Minibinder design against a Spirosoma immunity protein 40 domain-containing protein

Target sequence: MRTLAAKLGHLRKKIEEERGEFTLFTFVLPEDTIAWDLLVAAKWIDDDRTVALRYLVEEVQKVVTKEELLAISGILLLDSNELYSPGAIGSETGWEENNIEFYGRHVPKVYVFKAPIEDFQIAASR

Starting binder: MRIRALFVSLEALERRYGRRLTKEEAAEIARELAEEVEEEDVVEVWLTVDGGPPEIVEVRVNR

Folding the sequences together gives this model.
Amino acid sequence: MRTLAAKLGHLRKKIEEERGEFTLFTFVLPEDTIAWDLLVAAKWIDDDRTVALRYLVEEVQKVVTKEELLAISGILLLDSNELYSPGAIGSETGWEENNIEFYGRHVPKVYVFKAPIEDFQIAASR
Amino acid sequence: MRIRALFVSLEALERRYGRRLTKEEAAEIARELAEEVEEEDVVEVWLTVDGGPPEIVEVRVNR
């Protein structure tokens, strides 16, 4: 899983150079599942979410193996206007957190590449 | 507004159900799985076959 997270971290940087900055880019394992969701938000995504989502699917498919794709259950676009962002946290290769509340869900594990500081502080208060 | 791309693999479904599936059977199962997704406003269902390019087989609007 760490290898896949590193690939997604490199992809995040590439996409930011090509399209624009993300407000949220995290790789999340939902409770009671074995497959991961990629949670994403950006102002450039909000301009046309359907087009952006298809672009992201194509970009993820290009960088992951067939087996790694089986570990991903999907991509979730959040509305960047719902995210408050006075600053951002995360790491290029994804800093790992465990057993937190994240965007309305209990999450046994998450890799944080970029997230609003305020939203993460709520999750990390435990 | 929240939108989810739900990834479904024919091969993963075959492992889950223990039998071979046609592309049409897998698409029907994928659409049923999308009906269970209620948190997001829109669900796009993407099906892959043998590691080929994913294609949309359903767009469901919940809200």

All structures and binding outcomes here are computer predictions, with nothing measured.

The first candidate carries I3M and A12E, which are predicted to make it superior to the starting design at binding the target. Ile3, on the binder's first strand, lies against target Arg49 and shares a backbone hydrogen bond with Leu77. Met3 keeps both and also reaches Thr50, Leu53 and the side of Leu77. Helix residue Ala12 grazes target Leu70, while Glu12 finds no steady partner. The longer, flexible methionine is the likelier contributor, though the mutations are not tested apart. Both carry forward.

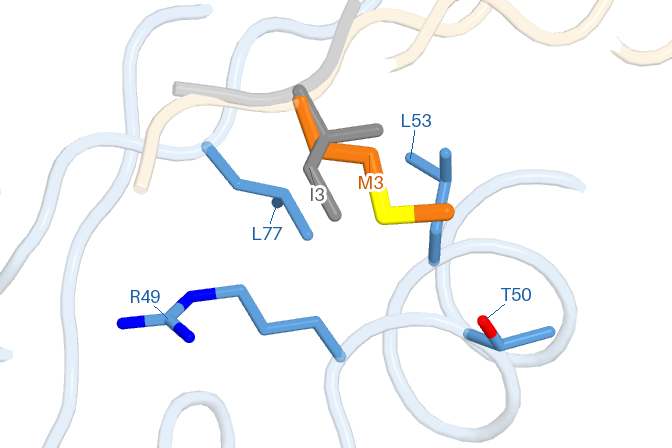
I3M beside target Arg49, Thr50, Leu53 and Leu77, with the old side chain in gray, the new one in orange and target residues in blue. Here and below, any dashes link polar atoms that lie close in one sampled model; the text follows the consensus of the predictions, so the two can differ.

The M3K and E39D variant shows reduced predicted binding compared with the best design so far. Lys3 retains most of methionine's contacts but trades the snug fit against target Thr50 for a hydrogen bond. In a binder loop, Asp39 preserves the salt bridge that Glu39 makes with target Arg105. A positive charge may sit poorly among the target's leucines and next to Arg49. Met3 and Glu39 stay.

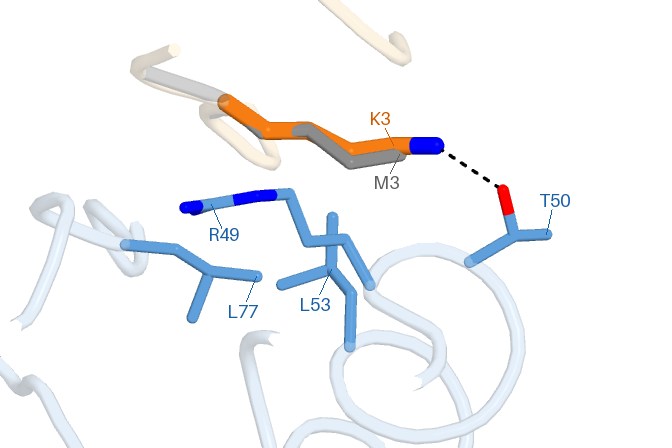
M3K with target Arg49, Thr50, Leu53 and Leu77.

With F7I and E44M, predicted binding deteriorates sharply. Phe7, on the first strand, normally nestles among target Val57, Leu69, Ile72, Ser73, Gly74 and Ile75. Glu44, on the second strand, rests on target Leu53 and forms a salt bridge with Arg54. The candidate cannot be placed reliably on the target, so its contacts are unknown. Losing the ring, the charge or both could be responsible, and neither mutation is kept.

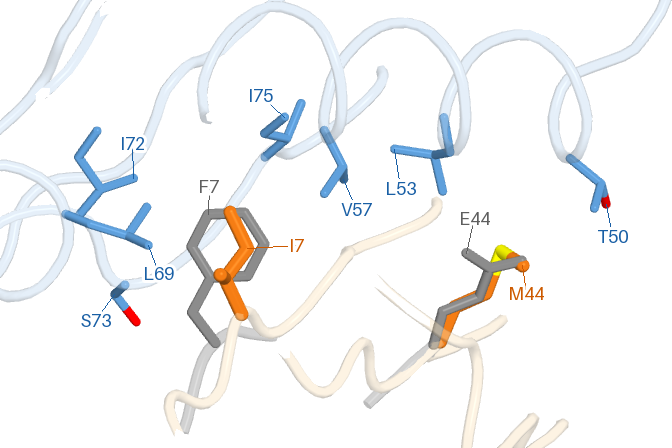
F7I and E44M with target Thr50, Leu53, Val57, Leu69, Ile72, Ser73 and Ile75.

In the model, L6E and E44R render the binder much less sticky toward the target. Position 6 on the first strand only brushes target Ser73, whether it holds leucine or glutamate. Arg44 touches target Leu53 and hydrogen bonds to Thr50, but it puts a positive charge beside Arg54 where there was a salt bridge. That repulsion is a plausible cause, and the pair is dropped.

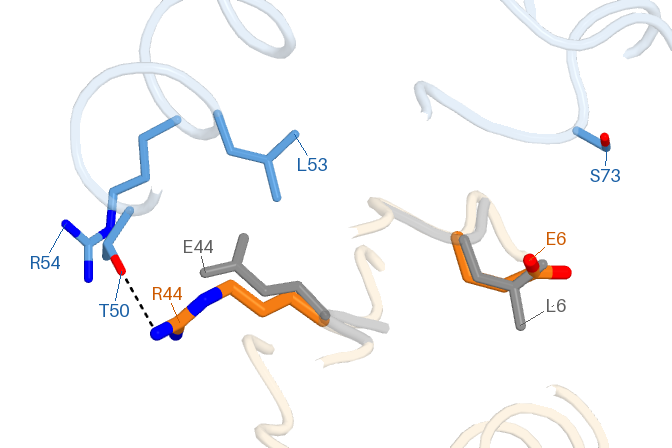
E44R and L6E with target Thr50, Leu53, Arg54 and Ser73.

R4I together with E44W presumably makes the binder far inferior to the best design so far. Arg4, on the first strand, lies against target Leu76 and in some models pairs with Asp37. Isoleucine cannot form that ion pair, and the bulky Trp44 cannot replace glutamate's bridge to target Arg54. No dependable binding arrangement emerges to confirm either explanation. Both mutations are discarded.

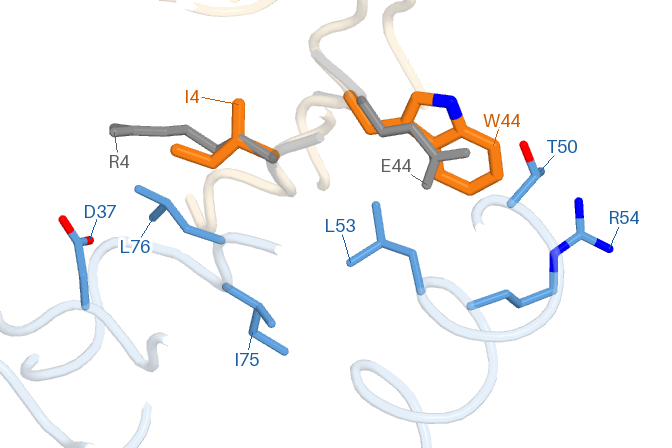
E44W and R4I with target Asp37, Thr50, Leu53, Arg54, Ile75 and Leu76.

The M3L and F7W variant shows greatly reduced binding in the prediction. Both mutations alter well-embedded residues of the first strand while keeping them hydrophobic, yet the model cannot settle on how this binder sits. Tryptophan may be too large for the space Phe7 fills between target Val57, Leu69 and Ile75. Met3 and Phe7 remain.

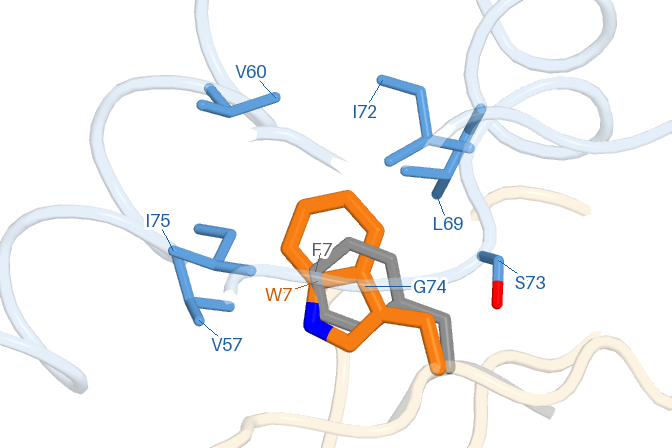
F7W with target Val57, Val60, Leu69, Ile72, Ser73, Gly74 and Ile75.

For M3L paired with P53S, computed binding deteriorates relative to the best design so far. Leu3 holds on to target Arg49, Leu53 and Leu77 but lacks methionine's contact with Thr50. In a binder loop, Ser53 gives up proline's light touch on target Gln61 and probably some rigidity. Neither is kept. Since Leu3 still allows a defined complex here, Trp7 looks the likelier culprit in the previous candidate.

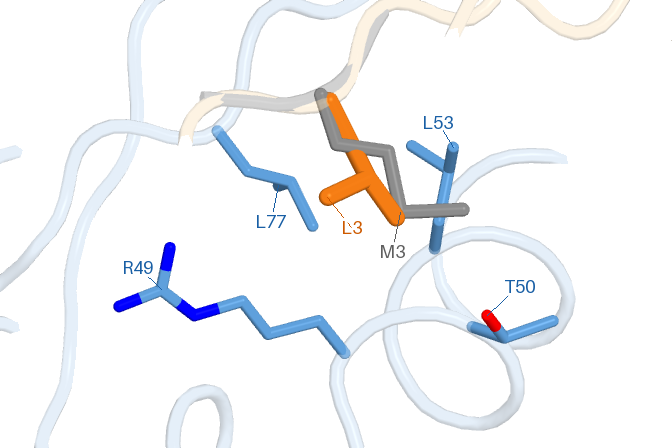
M3L with target Arg49, Thr50, Leu53 and Leu77.

L10K and P54L render the binder stickier toward the target, according to the model. Position 10, in the binder's helix, has no lasting target contact before or after. Loop residue Pro54 leans on target Val57 and Gln61, whereas Leu54 lies against Gln61 and Leu69 and adds a hydrogen bond from its backbone to Gln61. Leucine offers more hydrophobic reach and a backbone NH that proline lacks, which may explain the gain. This becomes the best design so far.

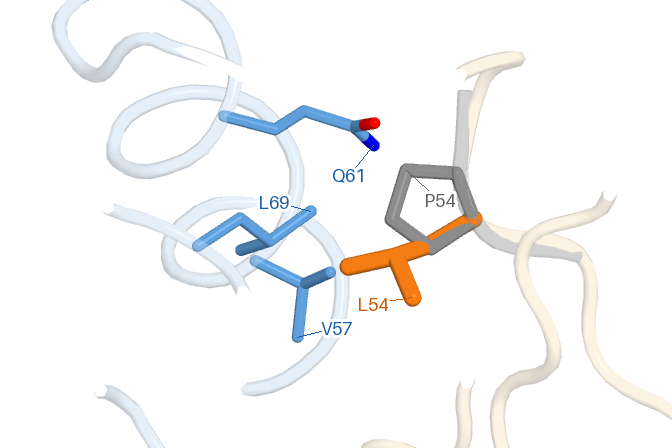
P54L with target Val57, Gln61 and Leu69.

In terms of binding the target, S9E and P53Q are expected to leave the binder far inferior. Ser9, on the first strand, skims target Leu70, and Pro53 skims target Gln61, but neither replacement holds a contact. The whole binder shifts, losing Glu39's salt bridge with target Arg105 and the close fit of Glu44 and Ile56 against target Arg54. Such peripheral residues may help set the binder's shape or seating. Both mutations are rejected.

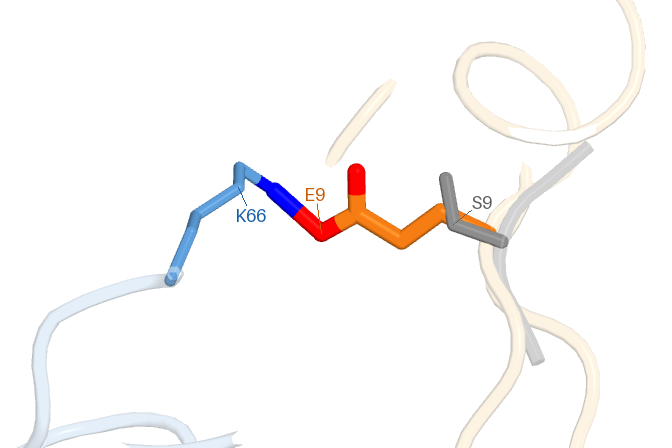
S9E with target Lys66, showing the old binder laid onto the new pose.

The E39W and P53T variant shows weaker predicted binding. Trp39 exchanges the salt bridge with target Arg105 for hydrophobic contact with Leu76 and Leu78, and Thr53 touches target Gln61 as faintly as proline does. Binder Met1 also loses its backbone hydrogen bond to target Arg49. The added hydrophobic contact apparently fails to offset the other changes, so the pair is set aside.

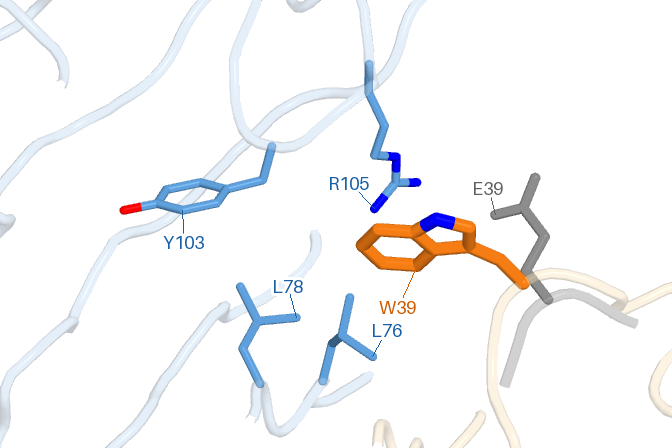
E39W with target Leu76, Leu78, Tyr103 and Arg105.

With E39Q and E44S, modelled binding again deteriorates. Gln39 keeps only a hydrogen bond to target Arg105, and the short Ser44 loses target Arg54 and hardly reaches Leu53. Binder Met3 also slips off target Thr50, and Ile56 off target Arg54. Removing acids that face arginines is a likely cost, and both glutamates stay.

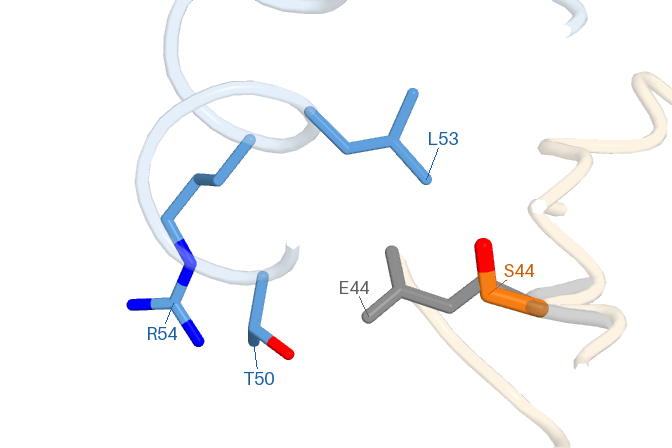
E44S with target Thr50, Leu53 and Arg54.

M1S and V37F are predicted to render the binder stickier. At the binder's N-terminus, Met1 rests on target Arg49 and hydrogen bonds to it through the backbone. Ser1 loses the side-chain contact, but its backbone now bonds to both Arg49 and Glu82, perhaps because a small residue lets the chain end settle closer. Binder loop position 37 stays clear of the target with either side chain. Both mutations carry forward, even though Glu39's bridge to target Arg105 disappears.

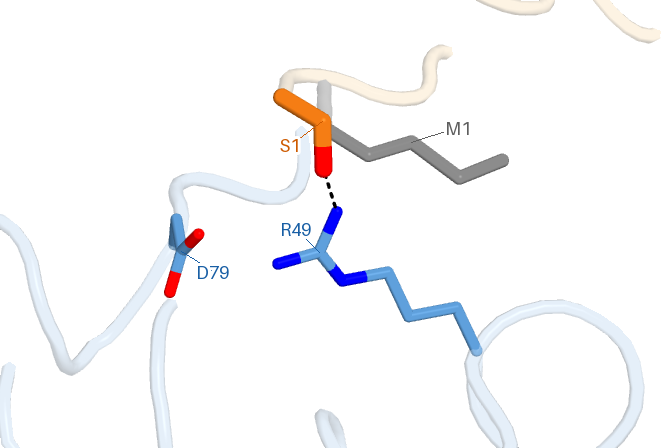
M1S with target Arg49 and Asp79.

A5M with L54M presumably makes the binder far inferior to the best design so far. Ala5, on the first strand, touches target Leu53, and Met5 extends to Val57, Gly74 and Ile75 as well. Met54 keeps contact with target Gln61 but loses the hydrogen bond and Leu69. Meanwhile binder Glu44 and Ile56 loosen from target Arg54, and Trp46 from Val57. The larger residue at position 5 may wedge the surfaces apart. Neither mutation is retained.

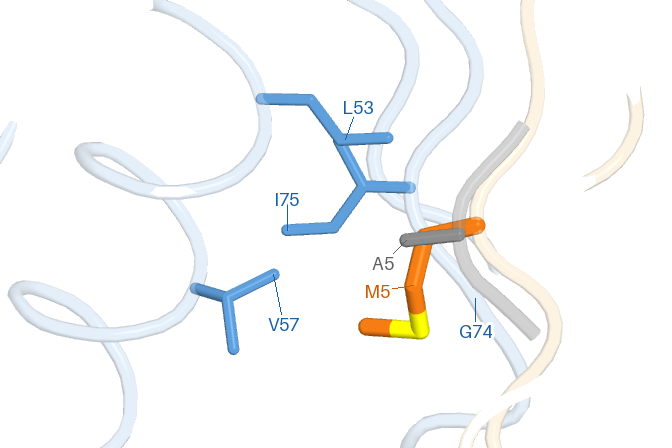
A5M with target Leu53, Val57, Gly74 and Ile75.

The T48Q and I56L variant shows essentially unchanged predicted binding. Thr48, on the second strand, makes no steady contact, and Gln48 only grazes target Lys66, Leu69 and Leu70. On the third strand, Leu56 meets target Arg54 more loosely than Ile56 does. These small changes may cancel or simply matter little, and the best design so far stands.

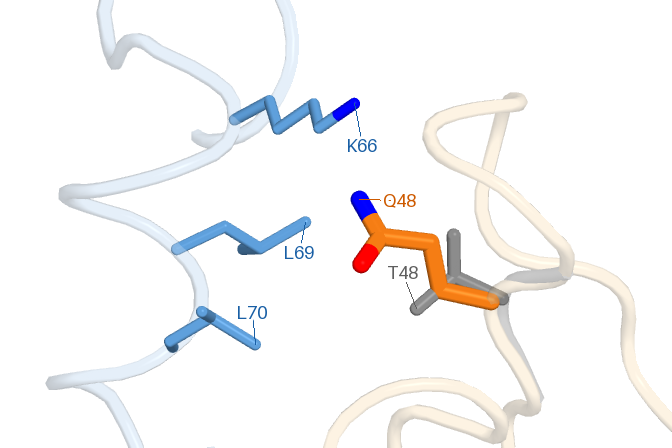
T48Q with target Lys66, Leu69 and Leu70.

For L6H and F7H, computed binding falls steeply. Where Leu6 only brushes target Ser73, His6 hydrogen bonds to its backbone. His7 bonds to the backbone of target Leu69 and Ile72 and touches Leu70, but it loses phenylalanine's hydrophobic contacts with Val57, Ile72 and Ile75. New polar bonds seem a poor substitute for filling this greasy pocket. Both mutations are dropped.

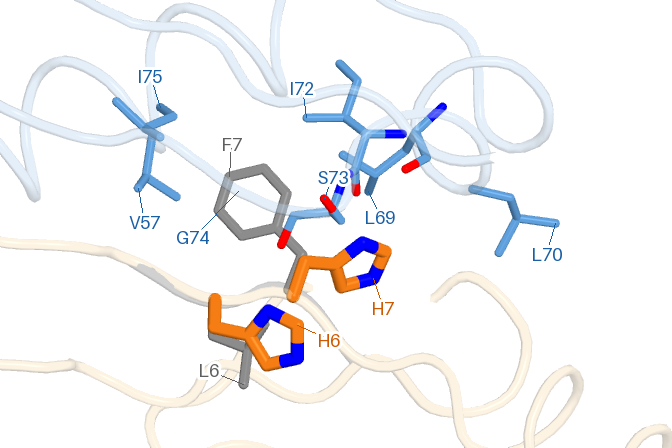
F7H and L6H with target Val57, Leu69, Leu70, Ile72, Ser73, Gly74 and Ile75.

In the model, R15W and G51N render the binder no more or less sticky. Helix residue Arg15 has a faint contact with target Leu70 that Trp15 lacks, while loop residue Asn51 lies more firmly against target Lys66 than Gly51 does. Both sit at the rim of the interface, where there seems little to gain. They are not carried forward.

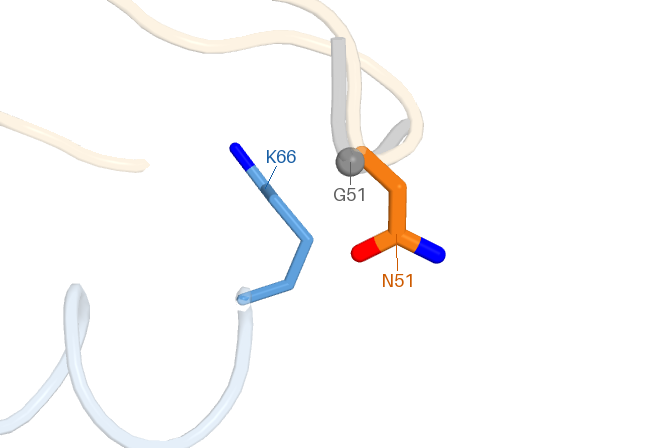
G51N with target Lys66.

E12D and I56T are expected to make the binder inferior at binding the target. In the best design so far, Glu12 now rests on target Leu70, which the shorter Asp12 scarcely reaches. Thr56 likewise has only slight contact with target Arg54, and binder Glu44 fits less closely against that arginine. Less nonpolar surface at both positions may account for the loss. Neither mutation is kept.

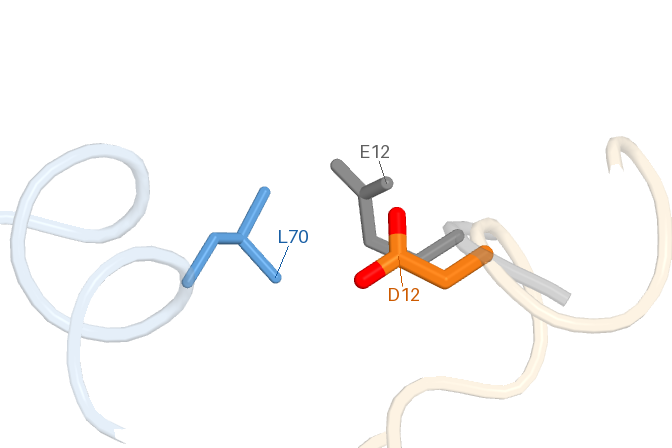
E12D with target Leu70.

The best design overall combines M1S, I3M, L10K, A12E, V37F and P54L. It is predicted to bind far better than the starting design, with a confidently modelled interface.

Final binder: SRMRALFVSKEELERRYGRRLTKEEAAEIARELAEEFEEEDVVEVWLTVDGGPLEIVEVRVNR

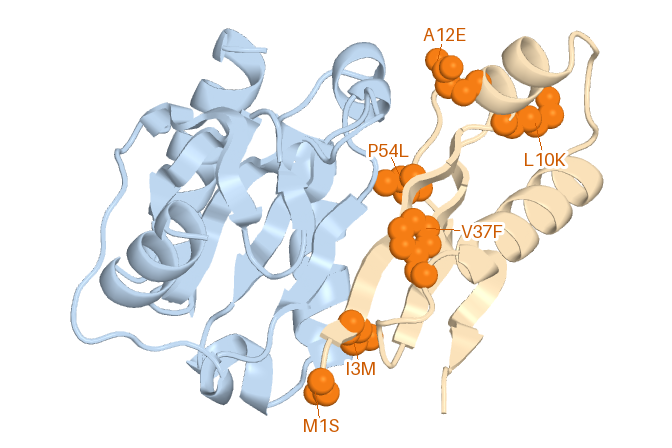
The whole final complex, with the target in pale blue, the binder in pale orange and side chains that differ from the start as orange spheres.

The predictions favor a binder whose first strand pairs with the target's strand, with backbone hydrogen bonds from positions 3, 5 and 7 to target Leu77, Ile75 and Ser73. The side chains that fare best there are a long, uncharged methionine at 3, a small alanine at 5 and phenylalanine at 7, in the pocket lined by target Val57, Leu69, Ile72 and Ile75. Between them, binder Arg4 covers target Leu76 and pairs with Asp37.

Along the target's helix, the models favor an acidic Glu44 facing target Arg54, flanked by the binder's hydrophobic Trp46 and Ile56. Binder Leu54 suits target Gln61 and Leu69, and at the edges a small Ser1 and a Glu12 long enough to reach target Leu70 belong to the best combination. Glu39 is worth keeping, although its salt bridge appears dispensable.

The changes to avoid are replacing Phe7, losing the acid at 44, enlarging Ala5, putting lysine or leucine at 3 and replacing the binder's Pro53. Each appears only in candidates with weaker predicted binding, but because mutations always come in pairs, their individual effects remain inferences.